# Fitting a Helical Minibinder to Rubrerythrin

A binder for a helical surface has to cover exposed nonpolar side chains while accommodating the charged and polar groups between them. The site considered here, on rubrerythrin from Eubacteriales, poses this problem with a mixture of aliphatic, aromatic, acidic and basic residues. The starting design is a minibinder of 74 residues in three helices.

Target sequence: MYREMHMGYGYNTPIPYDPAVLGLIQEAMKDERHDRVKYGKMLEMTDDKKVQEQIRFAYEDEGKHYTMFQKIYAQLTGQRIEIPVPRAEDYGTLQNAIETSIDGELEAVELYRRIKAMLPTRQMQDDLYEIITDEQEHATRFVYLYAMEK

Starting binder: MEEAFRAWLRAADRVVRSRLSDSERREALRELGRAHAELYREARRLYRERNGDSNPSLLARFDAAIDFGEEIAR

Folding the sequences together gives this model.
């Protein structure tokens, strides 16, 4: 038995795609919103400018990633969706927030690779490659911060 | 880790900001892959030193990051 395929927008000939990817894109958008809130809070948890510089790289990218996922979703479905901005959580100490951010960024790499493999066009796959490499950069900067601790 | 992170930064900067021929860009990416793999080997070692095997999921993610860097370096 084969799965139902959906047809995407933006081409003279419709391009089939597995609709299961839509839920993964929504989850990615929720994660990007969560991470932006978290990283914004983490910037407030320290006065150390070197630490802030590393966190800011990740913080600034999250808005870009959210918009990129939103665009892909609209290209696939014809609908622009909006994920609400979540409330800040209790991230613990800055050290704990750094450790959980390493885990979250590396988990995102794995999820986003799955999304990339399901996308129907080269341009969408290239967009995902950019996001994936940014997430690996963010994880690396948080690993550096983790190592700077005693 | 300081050395590994700075090597990673230099390699990444070369890839992103330099004007490179196609062959120079491929070599720059291989250097970045090597720096990435080395950095995550150090991260894995440091994490185990501090925490033992208490978080096997994260250690597996470090292993995946090492493999990714080695793949790029080929």
């Amino acid at each position: 038995m084969y799965r139902e395929m959906h047809m995407g927008y933006g081409y003279n000939t419709p391009i089939p795609y597995d609709p299961a990817v839509l839920g993964l894109i929504q989850e990615a958008m929720k994660d990007e919103r969560h991470d932006r809130v978290k990283y914004g809070k983490m910037l407030e948890m320290t006065d150390d400018k070197k630490v802030q510089e590393q966190i800011r790289f990740a913080y600034e990218d999250e808005g870009k990633h959210y918009t990129m996922f939103q665009k892909i979703y609209a290209q696939l479905t014809g609908q622009r969706i909006e994920i609400p901005v979540p409330r800040a959580e209790d991230y613990g100490t800055l050290q704990n927030a750094i450790e959980t951010s390493i885990d979250g960024e590396l988990e995102a790499v794995e999820l986003y690779r799955r999304i990339k493999a399901m996308l129907p066009t080269r341009q969408m796959q290239d967009d995902l490659y950019e996001i994936i490499t940014d997430e690996q950069e963010h994880a690396t900067r948080f690993v550096y911060l983790y190592a700077m601790e005693k | 880790m300081e050395e590994a992170f700075r090597a990673w930064l230099r390699a990444a900067d070369r890839v992103v900001r330099s004007r490179l021929s196609d062959s120079e860009r491929r070599e720059a990416l291989r250097e970045l892959g090597r720096a990435h793999a080395e950095l995550y080997r150090e991260a894995r070692r440091l994490y185990r030193e501090r925490n033992g095997d208490s978080n096997p999921s994260l250690l597996a993610r470090f292993d995946a990051a090492i493999d990714f860097g080695e793949e790029i370096a080929r």

All structures and changes in binding described here are computed, and none is measured. Each trial makes one swap in the binder and compares it with the parent sequence, meaning the best design so far.

## The surface around target Thr140

In trial 1, His36→Phe in helix 2 is predicted to make a poorer binder than the parent sequence. The histidine only grazes target Gln136 and Thr140, yet with phenylalanine the complex has no reliable predicted arrangement. A wholly nonpolar ring may suit these polar neighbors less well, though such light contacts explain little.

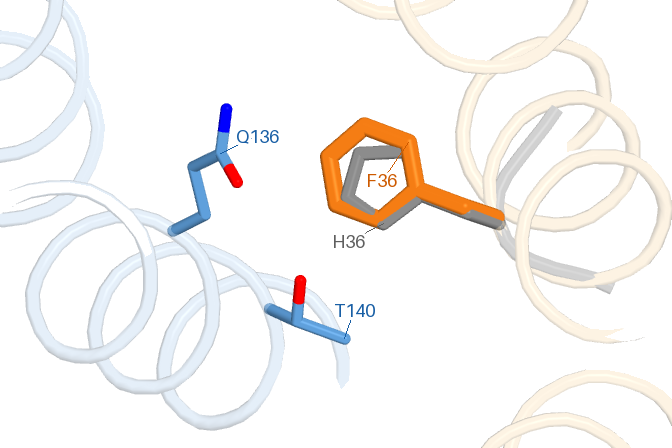
His36→Phe beside target Gln136 and Thr140, with the old side chain in gray, the new one in orange and target residues in blue. Each close-up shows one of several predicted models, with close polar atoms joined by dashes; some don't hold up in repeat predictions, and the text doesn't count them.

In trial 2, Tyr40→Arg, also in helix 2, probably leaves the binder holding the target less tightly. The tyrosine rests against target Leu106 and Val143 and hydrogen-bonds to Thr140, including its backbone. Arginine finds no lasting partner, and the binder shifts. Among other changes, binder Leu39 leaves target Thr140, and binder Glu2 trades its hydrogen bond to target Tyr144 for a salt bridge with target Lys50. A charge seems ill suited to this largely nonpolar patch.

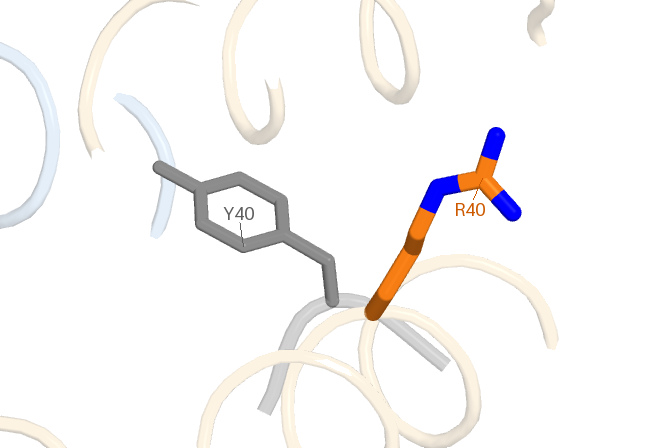
Tyr40→Arg, with the old binder superimposed on the new pose and no target residue near enough to draw.

In trial 3, the binder carrying Trp8→His in helix 1 shows a loss of predicted affinity. Tryptophan lies across target Glu137 and Thr140, whereas the histidine variant cannot be placed with confidence. The smaller ring presumably covers too little of that surface.

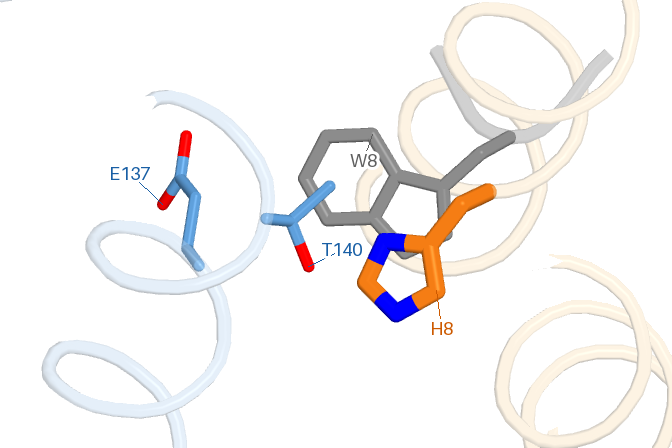
Trp8→His near target Glu137 and Thr140.

## The acidic patch and the end of the target's terminal helix

In trial 4, Arg61→Phe in helix 3 moves predicted binding sharply downward. Arginine forms salt bridges with target Asp103 and Glu107 while lying against Leu106 and Glu107. Phenylalanine offers the carboxylates no countercharge, a likely reason that no dependable complex emerges.

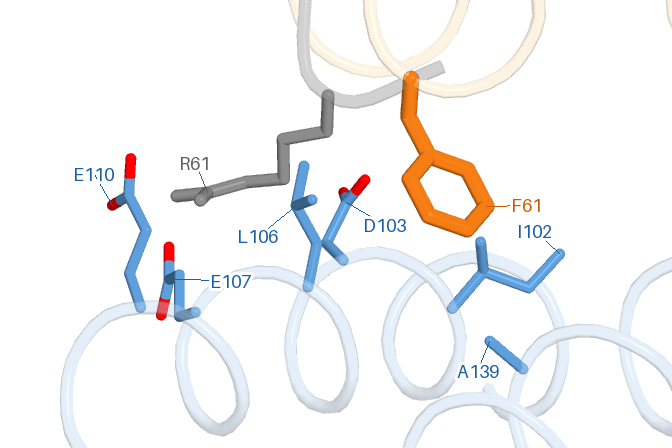
Arg61→Phe among target Ile102, Asp103, Leu106, Glu107, Glu110 and Ala139.

In trial 5, the computed effect of Arg50→Lys in helix 2 is strongly negative for binding. Arginine leans on target Tyr146 and hydrogen-bonds to the backbone of Tyr146 and Glu149, where the target's helix ends. Lysine keeps the charge, but the binder's placement becomes uncertain. The broad guanidinium group, able to donate hydrogen bonds in several directions, appears to matter beyond its charge.

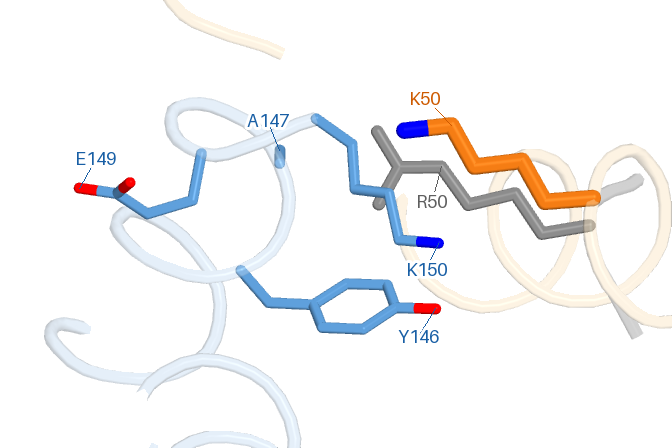
Arg50→Lys beside target Tyr146, Ala147, Glu149 and Lys150.

In trial 6, the Phe5→Val variant is predicted to be a far worse binder than the parent sequence. From helix 1, phenylalanine spans target Thr140, Arg141 and Tyr144. With valine, no trustworthy binding mode is found. Although also hydrophobic, valine is probably too short to fill this space.

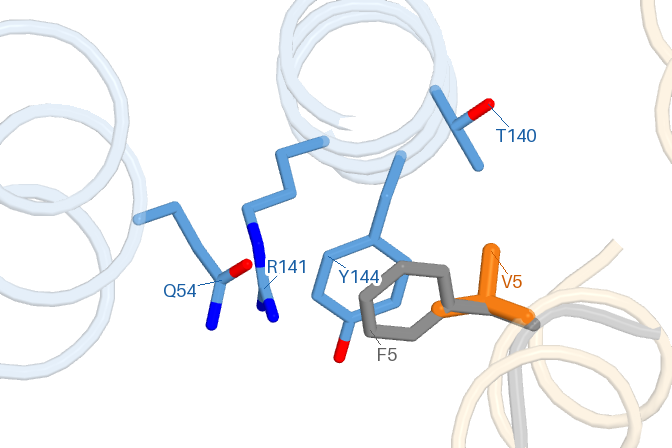
Phe5→Val, with the variant superimposed on the earlier pose, near target Gln54, Thr140, Arg141 and Tyr144.

In trial 7, Arg61→Met is predicted to leave a poorer binder. Methionine preserves the packing against target Leu106 and Glu107 but loses the salt bridges. The penalty is smaller than with phenylalanine, suggesting that arginine contributes both a flexible chain that fits the surface and a charge that pairs with the acids.

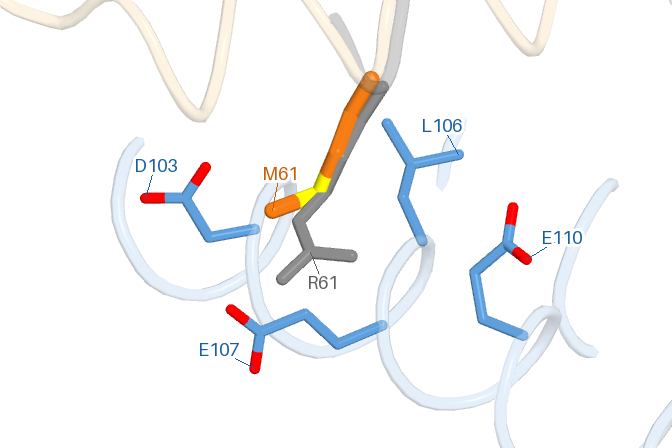
Arg61→Met beside target Asp103, Leu106, Glu107 and Glu110.

In trial 8, Leu58→Ser in helix 3 probably leaves the binder attached much less tightly. Leucine sits against target Asp103, and the serine variant has no well-defined position on the target. That contact alone hardly explains so large a loss. Leucine may also support the binder's own helix.

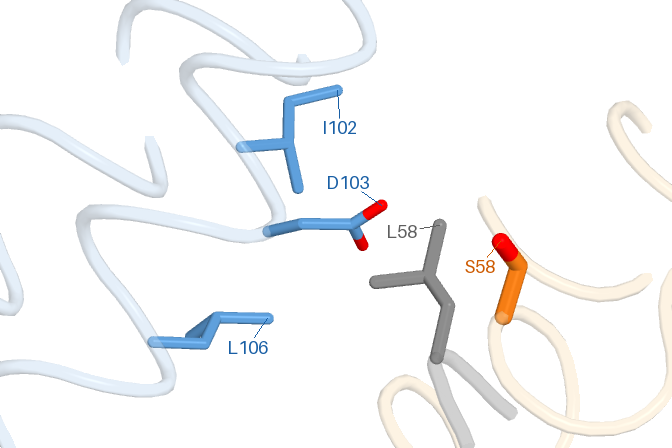
Leu58→Ser near target Ile102, Asp103 and Leu106.

In trial 9, the binder carrying Arg50→Val shows a large loss of computed affinity. Valine has neither arginine's reach toward target Tyr146 nor side-chain donors for the target backbone, and the modelled complex is again unreliable. As with lysine, the likely deficit is the guanidinium group.

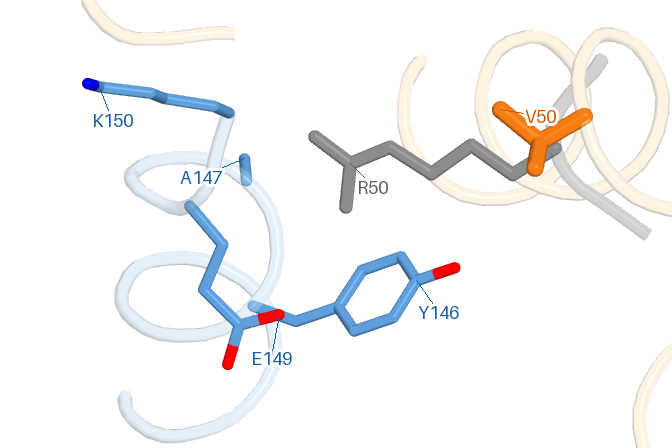
Arg50→Val, with the variant superimposed on the earlier pose, near target Tyr146, Ala147, Glu149 and Lys150.

## Binder helix 2 at the center of the site

In trial 10, Tyr40→Met moves predicted binding sharply upward. Methionine gives up the hydrogen bonds to target Thr140 but nestles against Leu106, Ala139, Thr140 and Val143. Elsewhere, binder Ala43 meets target Val143, binder Phe68 meets target Val109, and binder Glu71 forms a salt bridge with target Arg113.

A flexible, nonpolar side chain apparently lets the two surfaces settle together. Arginine is flexible too, but its charge would be costly to bury here. Met40 joins the parent sequence.

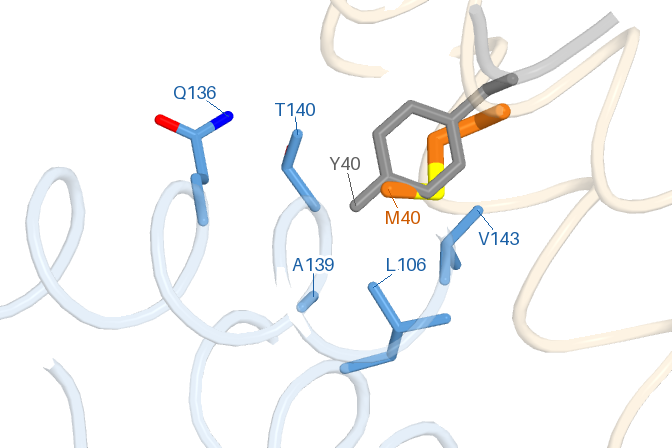
Tyr40→Met among target Leu106, Gln136, Ala139, Thr140 and Val143.

In trial 11, the computed effect of Leu32→Tyr is positive for binding. Leucine makes no persistent contact with the target, whereas tyrosine both lies against target Gln136 and hydrogen-bonds to it. Its longer reach and polar tip plausibly suit the glutamine amide. Tyr32 is carried forward with Met40.

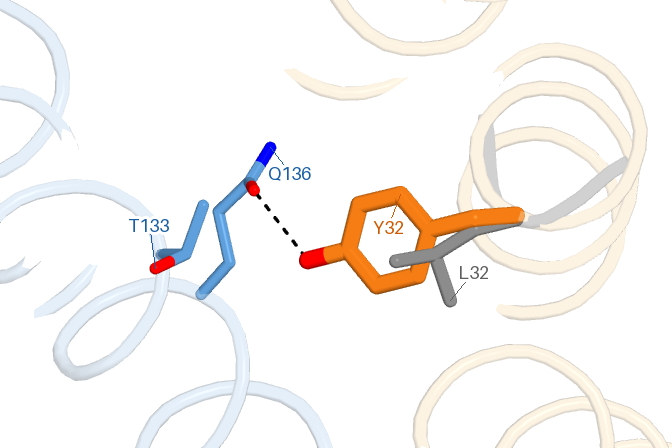
Leu32→Tyr beside target Thr133 and Gln136.

## The inner face of binder helix 1

In trial 12, the Leu9→Val variant is predicted to bind far worse than the parent sequence. Leucine merely brushes target Arg141. Valine loses even that, and the binder docks differently. So faint a contact does not account for the result, although valine's β-branching is generally less favorable in a helix.

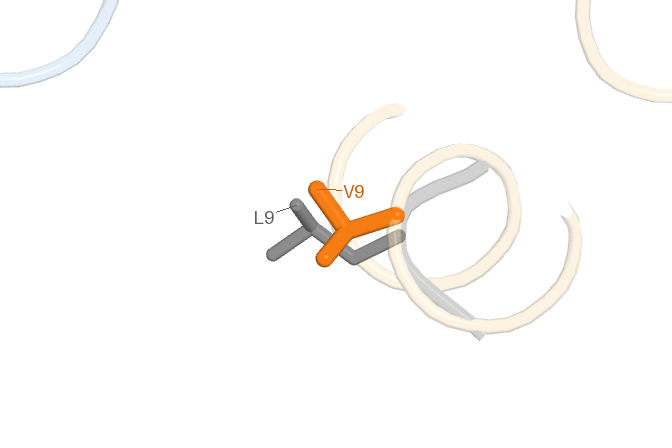
Leu9→Val, with the old binder superimposed on the new pose and no target residue near enough to draw.

In trial 13, Trp8→Thr is predicted to make a much poorer binder. Threonine still touches target Thr140 but no longer reaches Glu137. Binder Leu9 gains contact with target Arg141, while hydrogen bonds are lost from binder Tyr32 to target Gln136 and from binder Arg50 to the backbone of target Glu149. Together with the histidine result, this suggests that tryptophan's broad ring helps seat the whole binder.

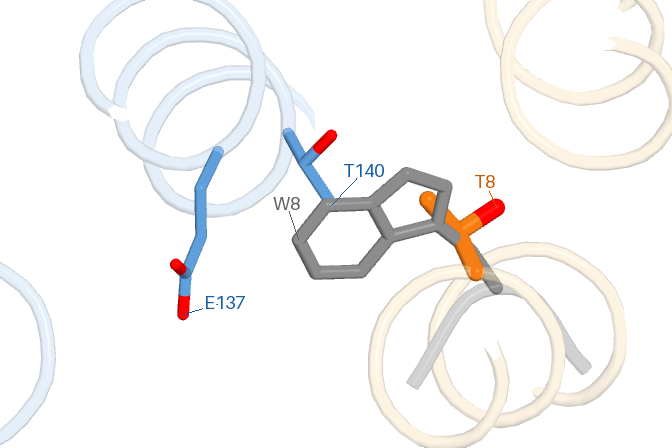
Trp8→Thr near target Glu137 and Thr140.

## The surface around target Val143 and Tyr146

In trial 14, Ala43→Phe in helix 2 probably leaves the binder holding the target far less tightly. Alanine fits against target Val143, but the phenylalanine variant yields no convincing complex. Where a methyl group already reaches the target, a ring likely crowds the helices apart.

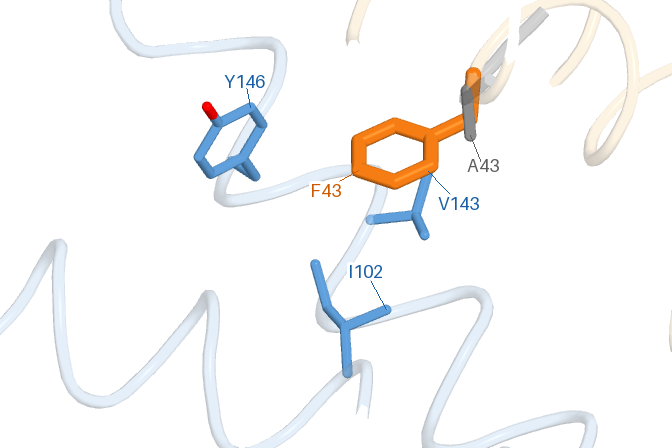
Ala43→Phe near target Ile102, Val143 and Tyr146.

In trial 15, the binder carrying Tyr47→Asn, one turn farther along helix 2, shows a steep loss of predicted affinity. The tyrosine rests against target Tyr146, and with asparagine the binder's position is left in doubt. A short polar amide is presumably a poor substitute for this aromatic contact.

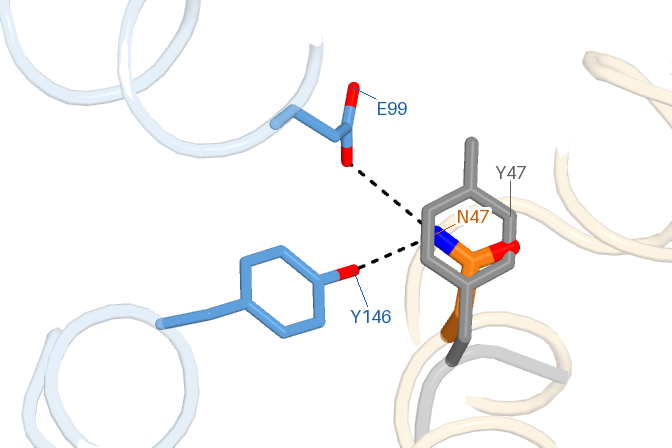
Tyr47→Asn near target Glu99 and Tyr146.

In trial 16, Arg50→Met moves modelled binding far downward. In the current parent sequence, arginine hydrogen-bonds to the backbone of target Tyr146, Ala147 and Glu149. The variant adopts another pose, in which the backbone of Met50 hydrogen-bonds to target Arg122. Methionine offers length and lysine offers charge, but neither appears to replace arginine's hydrogen-bonding geometry.

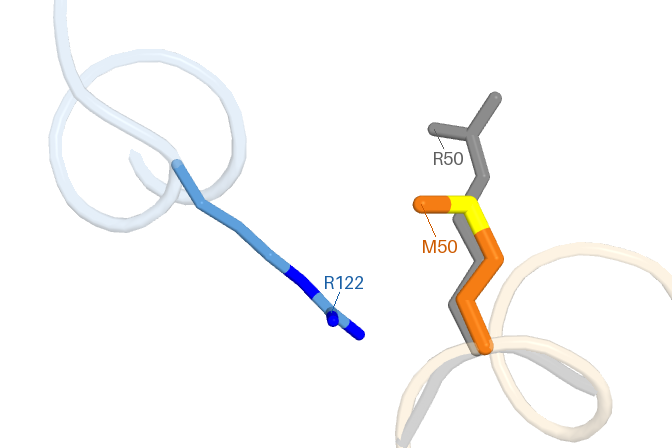
Arg50→Met near target Arg122, with the old binder superimposed on the new pose.

## The edge beside target Glu137

In trial 17, the computed effect of Ala12→His in helix 1 is positive for binding. Alanine has no stable contact with the target, while histidine reaches target Glu137, next to binder Trp8. The modelled contact is packing rather than a salt bridge, so the benefit probably comes from added coverage by a ring polar enough to sit beside a carboxylate. His12 is retained.

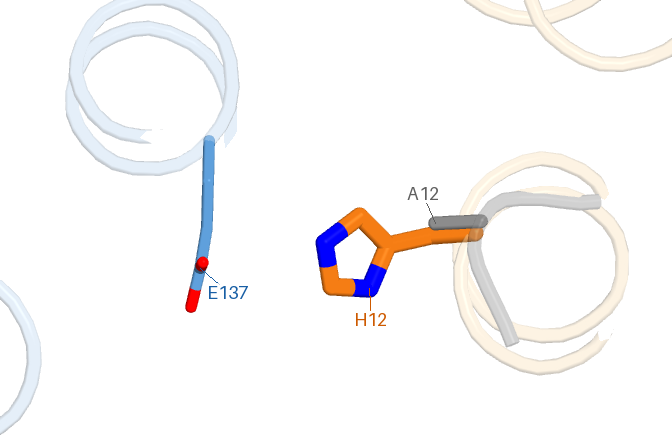
Ala12→His beside target Glu137.

## What this target asks of a binder

The best design carries Ala12→His/Leu32→Tyr/Tyr40→Met. It is predicted to bind far better than the starting design, with a confidently modelled interface.

Final binder: MEEAFRAWLRAHDRVVRSRLSDSERREALREYGRAHAELMREARRLYRERNGDSNPSLLARFDAAIDFGEEIAR

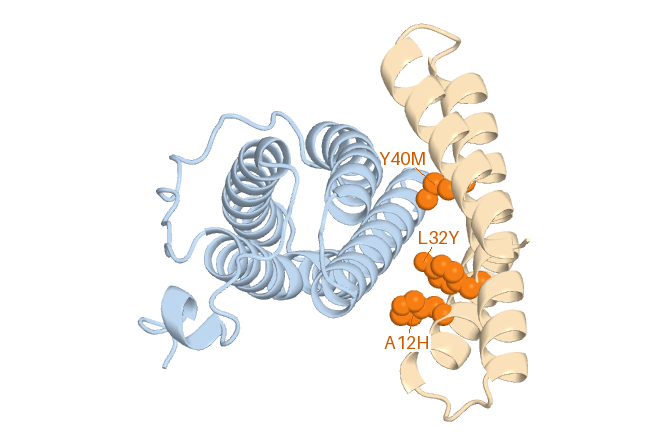
The whole final complex, with the target in pale blue, the binder in pale orange and side chains that differ from the start as orange spheres.

At the center, the predictions favor a close nonpolar fit: flexible binder Met40 against target Leu106, Ala139 and Val143, with small binder Ala43 beside it. Around this they favor broad aromatic side chains, with binder Phe5 on target Thr140, Arg141 and Tyr144, binder Trp8 on target Glu137 and Thr140, and binder Tyr47 on target Tyr146.

Arginine is preferred at binder position 61, facing target Asp103, Glu107 and Glu110, and at position 50, facing the backbone where the target's helix ends. At the polar rim, binder Tyr32 and His12 extend the interface to target Gln136 and Glu137.

The predictions argue against a positive charge at binder position 40, bulk at 43, smaller side chains at 5, 8 and 47, and replacing either arginine, even with lysine at 50. They also favor keeping binder Leu9, His36 and Leu58, whose modest contacts with the target understate the computed cost of the swaps tried there.